The starting design is a nanobody that sits against helices and strands of its target, a DNA-binding response regulator of the OmpR family from Cytophagales (possibly just one domain of it).

Target: MKIVIIEDEVDLGILMRKFLQRQIQDSSSNSIKIATTLADGLAFIEEIKPNWVLLDNNLPDGKGLDNIESIKAFESNPHIIMMSAMTNLREEAIRRGADHFLDKPISFTEIKKILEAE

Starting nanobody: QVQLQESGGGLVQAGGSLRLSCAASGSIDDNEIMGWYRQAPGKEREFVAGILWNGRTFYADSVKGRFTISRDNAKNTVYLQMNSLKPEDTAVYYCAVGEYVAGSRAYRNANYYAYWGQGTQVTVSS

Predicted structure:
């Protein structure tokens, strides 16, 4: 399982990675990268070809919402979990190709359930 | 779990050189940074240099151009070559392993480092 987390709050990104690493036992094939910008996140998506992208909306170099379509166009065609405090973005995020939408503050248990269902 | 052991500290005259080593035991993955911190008496621990698995390096402004960090993956060891030493470089030097987060300055914050060595003293006489 390969995951790119695009989240500009460093503490939250690290907590998400640590939680997910504890839930995923096959560490030899797993990779979880954290980027605090869209630019670094997109570079990781190209490099590691993730199955999953956890995407925050408000990032220092743009909106996650505006990048959903381009992320889905990558070779790996990752599943996108959009994360935002603005719940009114849910319908638009799904329409643009997000597979899931989670309200902030994020429930790590809900992230785990989504990953396990796929 | 990672265990870290520093070596190579000592007394040197200003303008001289020292090379520190940090041998790591245990697994260090590609989400982690190996770094050097230092602490002078009465001061807070400060970042000196860091290196990633892919060889990318980071330096504090105060040591840039004088210190070089490197690694030997076969020996699981990180080195700090310290040239043009100044009395202000006098400190206990700690090897540490912490979280790397791309696009952030987290590597400069000691709170993101979970594993620390015992430290090695570097003393630069004037």
């Amino acid at each position: 399982m390969k995951i790119v987390i695009i989240e500009d709050e460093v503490d939250l990104g690290i907590l998400m990675r640590k939680f997910l690493q504890r839930q995923i036992q096959d560490s030899s094939s797993n990779s979880i990268k954290i980027a605090t910008t869209l630019a670094d996140g997109l570079a990781f998506i190209e490099e590691i070809k993730p199955n999953w992208v956890l995407l925050d909306n408000n990032l220092p170099d743009g909106k996650g919402l505006d990048n959903i379509e381009s992320i889905k166009a990558f070779e790996s065609n990752p599943h996108i979990i959009m994360m935002s405090a603005m719940t009114n973005l849910r319908e638009e995020a799904i329409r643009r190709g997000a597979d899931h939408f989670l309200d902030k503050p994020i429930s790590f248990t809900e992230i785990k359930k989504i990953l396990e269902a796929e | 779990q990672v265990q870290l052991q520093e070596s190579g500290g000592g007394l040197v005259q200003a303008g001289g050189s020292l090379r520190l080593s940090c041998a790591a035991s245990g697994s260090i993955d590609d989400n982690e940074i190996m770094g050097w911190y230092r602490q002078a008496p009465g001061k807070e621990r400060e970042f000196v240099a860091g290196i990633l698995w892919n060889g990318r390096t980071f330096y504090a402004d105060s040591v840039k151009g004088r210190f070089t960090i490197s690694r030997d993956n076969a020996k699981n060891t990180v080195y700090l070559q310290m040239n043009s030493l100044k009395p202000e470089d006098t400190a206990v030097y700690y090897c540490a392993v912490g979280e790397y987060v791309a696009g952030s300055r987290a590597y400069r914050n000691a709170n993101y480092y979970a594993y620390w060595g015992q430290g090695t003293q570097v003393t630069v006489s004037s």

Residues are numbered sequentially along each chain, not by an antibody scheme. In the nanobody's CDR3, V101 and Y112 cover the target's V10 and I14, E99 pairs with its R17, and the backbone of A102 and G103 hydrogen-bonds around its T36. In CDR1, D30 and N31 reach the target's K33, I32 and R17.

All structures and binding effects here come from computation, not experiment. Each step mutates the nanobody and is compared with the reference, the best design so far.

Q: What does D30->Y/S104->F do to the starting design?

A: The pair is predicted to be deleterious. In CDR1, Y30 gives up both the salt bridge and the backbone hydrogen bond to the target's K33. In CDR3, F104 rests on the target's V10, but the nanobody's Y112 loses its hold there. Either mutation could be responsible, and neither is kept.

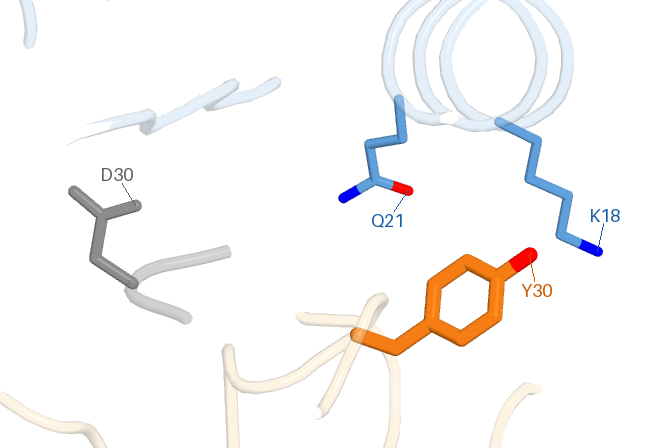
D30->Y near the target's K18 and Q21, with the old binder laid onto the new pose (old side chain gray, new one orange, target residues blue). In every panel, a dashed line is a polar contact in that particular model; the text follows the consensus of the predictions, so the two can differ.

Q: What about Y112->D in CDR3?

A: Predicted affinity is much lower. The tyrosine lies across the target's V10, D11 and I14 and hydrogen-bonds to D11. The mutant has no reliable pose, so its contacts are unknown, but aspartate would plausibly lose that cover and repel D11.

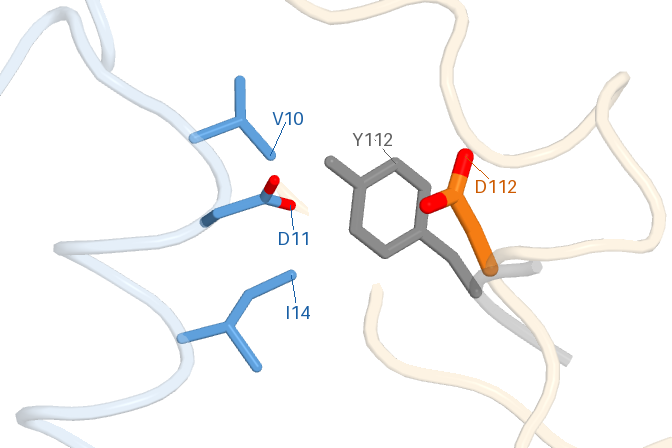
Y112->D with the target's V10, D11 and I14.

Q: How does V101->I fare?

A: It is predicted to be neutral. Isoleucine touches the same hydrophobic target residues as valine, V10, I14 and I34, while the nanobody's Y100 loses its backbone hydrogen bond to R17. The patch seems to tolerate the extra carbon without rewarding it, and valine stays.

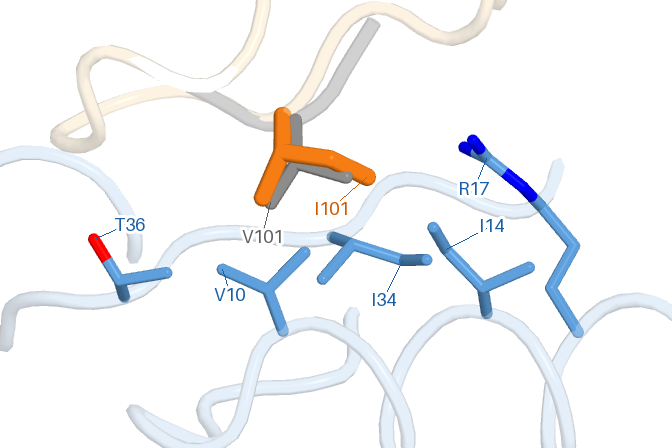
V101->I with the target's V10, I14, R17, I34 and T36.

Q: What happens with A114->D, also in CDR3?

A: This mutation is predicted to be beneficial. Alanine has no lasting contact, whereas aspartate forms a salt bridge with the target's K18, the likely source of the gain. The nanobody's E99 also settles against K18 and its W53 against K33, while N31 trades a hydrogen bond to R17 for packing on the target's I32. D114 enters the reference.

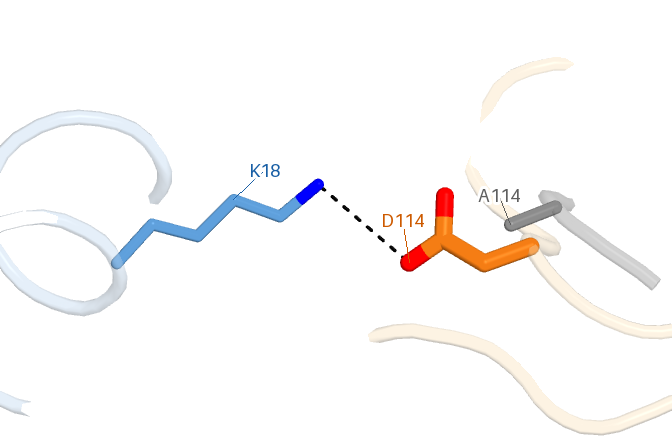
A114->D with the target's K18.

Q: And N31->D in CDR1?

A: Predicted affinity is higher. Like asparagine, aspartate lies against the target's R17 and I32 and hydrogen-bonds to the I32 backbone. It drops a backbone bond to R17 but adds a salt bridge to K33 and a hydrogen bond to the target's S31. A negative charge of nearly the same shape appears to suit this basic surface, and it is carried forward.

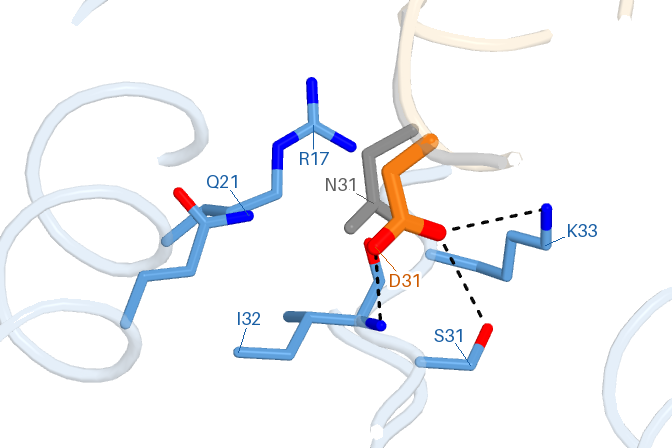
N31->D with the target's R17, Q21, S31, I32 and K33.

Q: What is the effect of Y100->K in CDR3?

A: It is predicted to be strongly deleterious. Tyrosine's contact is through its backbone, to the target's R17, and the lysine variant cannot be placed with confidence. Repulsion from R17 or a disturbed loop might be at work, but the contacts do not settle it.

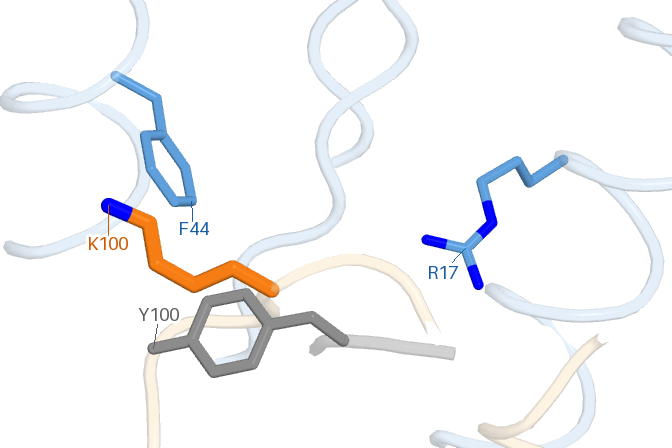
Y100->K with the target's R17 and F44.

Q: Where does D30->S lead?

A: It leads to higher predicted affinity. Serine keeps the backbone hydrogen bond to the target's K33 and loses the salt bridge. That loss does not explain a gain, though the nanobody's D31 now pairs with K33 and may make a neighbouring acid unnecessary. The reference takes on S30.

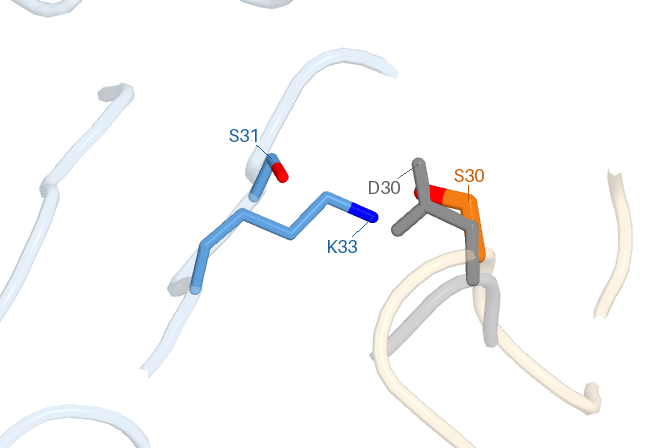
D30->S with the target's S31 and K33.

Q: What if position 31 is changed back, D31->N?

A: Predicted affinity falls sharply. In the current reference, D31 forms salt bridges with the target's R17 and K33 and hydrogen-bonds to its S31. Asparagine loses these, though it still bonds to the target's I32 backbone. Since the side chains are so alike in shape, charge is probably what matters.

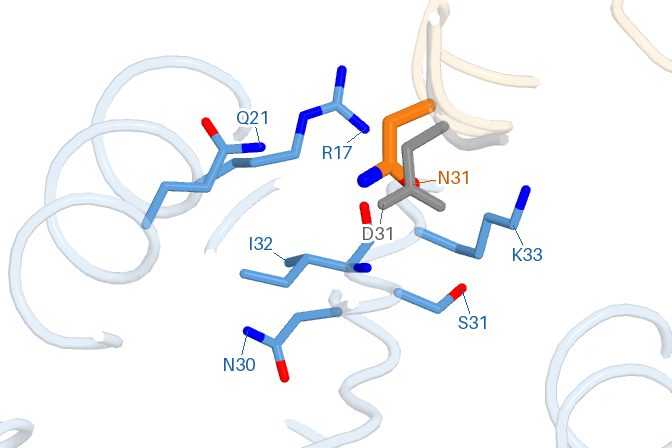
D31->N with the target's R17, Q21, N30, S31, I32 and K33.

Q: How does D29->S/Y112->D compare?

A: The combination is predicted to be highly deleterious. In CDR1, S29 loses the aspartate's salt bridge to the target's R17. D112 gives up the tyrosine's contacts and puts a negative charge beside the target's D11. Because Y112->D is already costly alone, this step cannot tell us what D29 is worth.

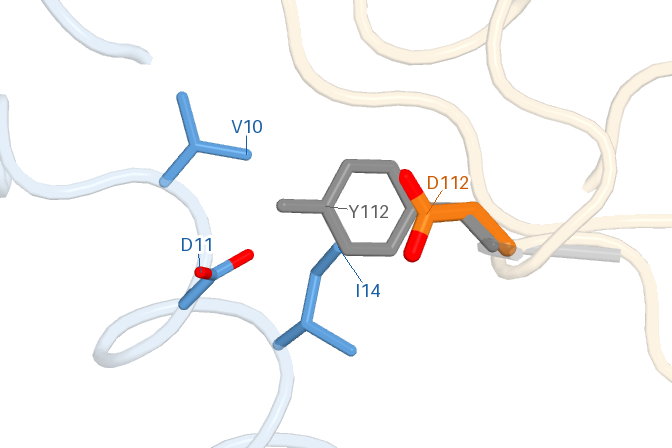
Y112->D with the target's V10, D11 and I14.

Q: What comes of E32->L/R108->L?

A: Together they are predicted to be beneficial. Position 32 in CDR1 only grazes the target's R17, before and after, and position 108 in CDR3 makes no persistent contact. Elsewhere, W53 in CDR2 gains packing on the target's F44 and a hydrogen bond to its E47. The effect may be indirect and cannot be assigned to either leucine; both join the reference.

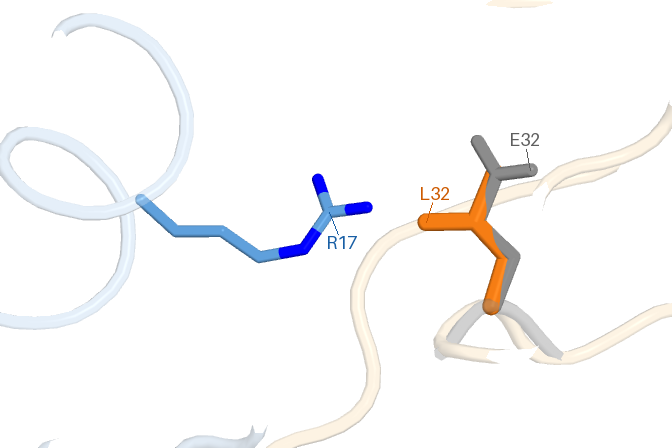
E32->L with the target's R17.

Q: What does S104->W do in CDR3?

A: It gives much lower predicted affinity. Serine just brushes the target's V10 and T36. Tryptophan presses on V10, but the nanobody's Y112 loses its packing there, as does E99 on R17. The large ring seems to displace contacts worth more than its own.

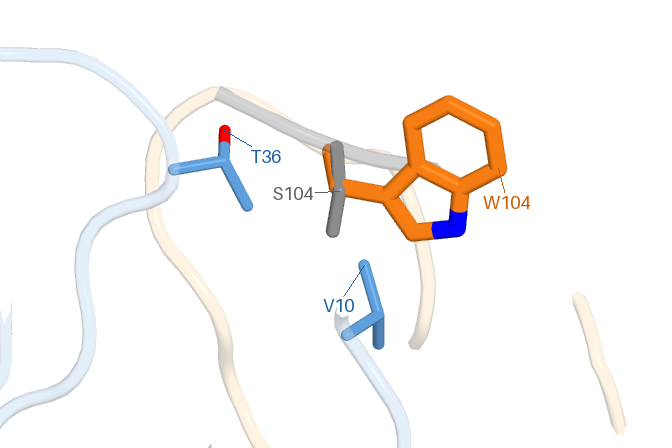
S104->W with the target's V10 and T36.

Q: And Y112->S?

A: Predicted affinity is lower. Serine retains none of the tyrosine's contacts with the target's V10, D11 and I14. The penalty is milder than with aspartate, although the references differ, which suggests that losing the ring is one cost and facing D11 with an acid is another.

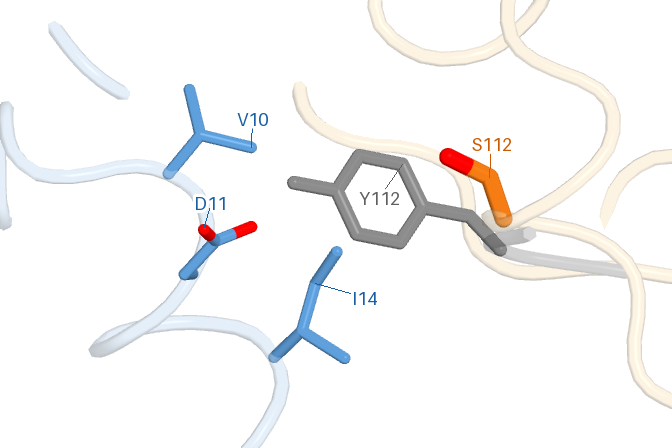
Y112->S with the target's V10, D11 and I14.

Q: How does S104->L turn out?

A: It is predicted to be deleterious. Leucine nestles against the target's V10 and T36, but the nanobody's G103 loses its backbone hydrogen bond to T36, and E99 its packing on R17. Every larger residue tried here adds a contact while others disappear, so the loop probably needs something small.

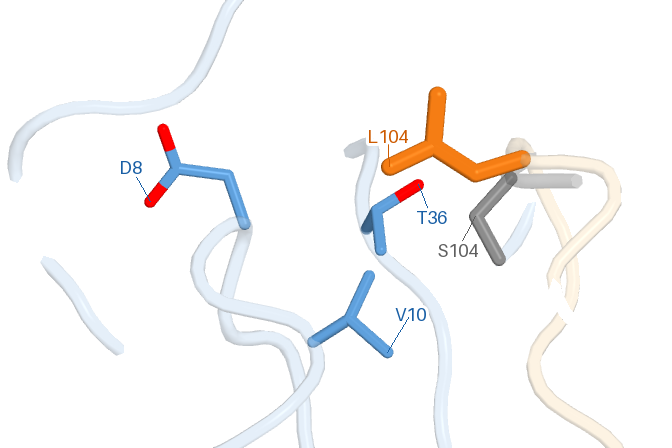
S104->L with the target's D8, V10 and T36.

Q: What follows from D31->Q/A102->V?

A: A large drop in predicted affinity follows. Q31 hydrogen-bonds to the target's R17 and I32 backbone but cannot form salt bridges. V102 only skims the target's T36, D40 and F44, losing alanine's backbone bonds to I34 and T36. The nanobody's D29, S30 and W53 lose contacts too. Lost charge and added bulk are both plausible causes, and this step does not separate them.

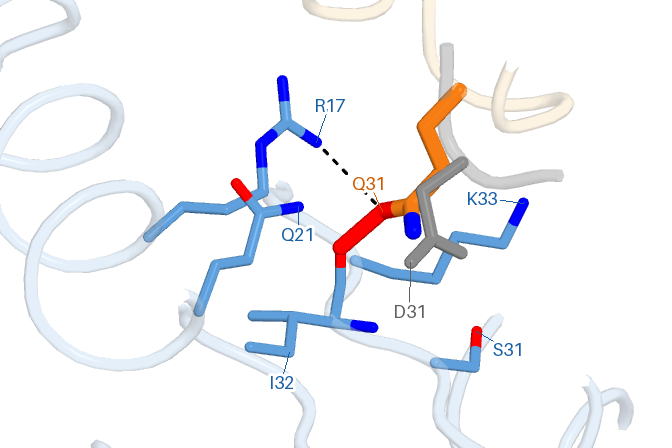
D31->Q with the target's R17, Q21, S31, I32 and K33.

Q: What about D31->F?

A: The mutation is predicted to be strongly deleterious. Phenylalanine lies against the target's S31, K33 and I48, but aspartate's salt bridges and hydrogen bonds are gone. The nanobody's S30 also lets go of K33, and its W53 of F44 and E47. Hydrophobic contact appears to be a poor substitute for charge here.

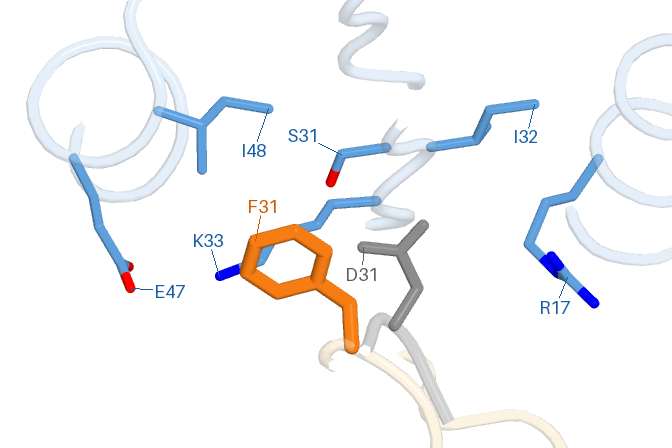
D31->F with the target's R17, S31, I32, K33, E47 and I48.

Q: What does W53->E do in CDR2?

A: Predicted affinity is about the same. Tryptophan rests on the target's K33 and F44 and hydrogen-bonds to E47, whereas glutamate holds no stable contact, and the nanobody's S30 loses its bond to K33. The contacts do not explain why this costs so little, and it cautions against crediting W53 for the gain from the leucines. The reference is unchanged.

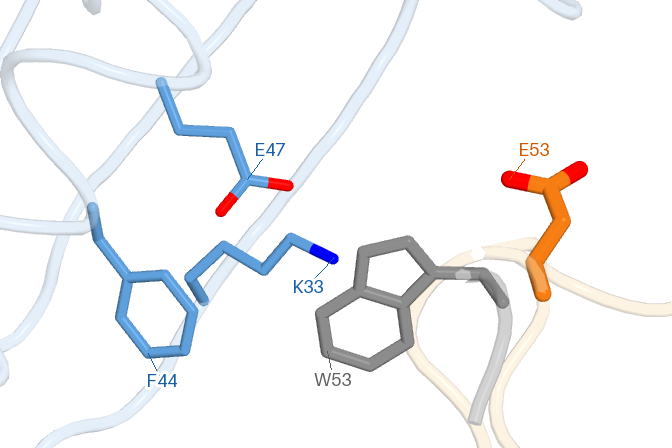
W53->E with the target's K33, F44 and E47.

The best design overall carries D30->S/N31->D/E32->L/R108->L/A114->D. Its predicted affinity is far higher than that of the start, and its interface is modelled with confidence.

Final nanobody: QVQLQESGGGLVQAGGSLRLSCAASGSIDSDLIMGWYRQAPGKEREFVAGILWNGRTFYADSVKGRFTISRDNAKNTVYLQMNSLKPEDTAVYYCAVGEYVAGSRAYLNANYYDYWGQGTQVTVSS

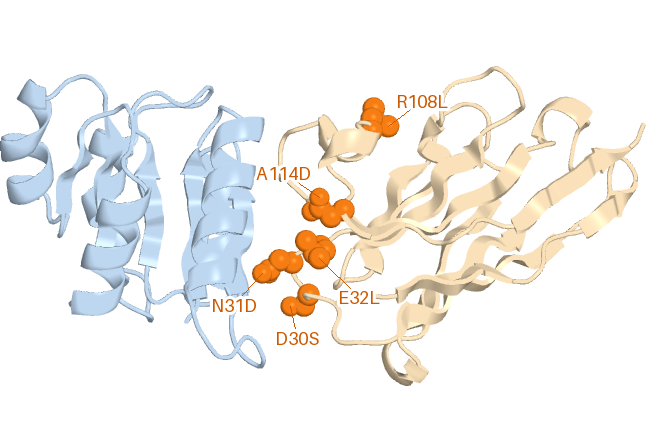
The final complex, with the target pale blue, the binder pale orange and the side chains that differ from the start as orange spheres.

The predictions favor a binder that meets the target's basic residues with well-placed acids. The clearest case is aspartate at nanobody position 31, reaching R17 and K33, followed by aspartate at 114 opposite K18. The nanobody's D29 and E99 also pair with R17, though neither is tested alone. Acid is not preferred everywhere, since serine does better at 30 once D31 is present.

On the target's hydrophobic patch around V10 and I14, the predictions favor valine or isoleucine at nanobody position 101 and tyrosine at 112, whose hydroxyl can meet the target's D11. Small residues at 102 to 104 appear to let the CDR3 backbone lie close to the target's I34 and T36. The leucines at 32 and 108 help as a pair for unclear reasons, and tryptophan at 53 seems replaceable. The changes to avoid are an uncharged residue at 31, lysine at 100, bulk at 104, and a small or acidic residue at 112.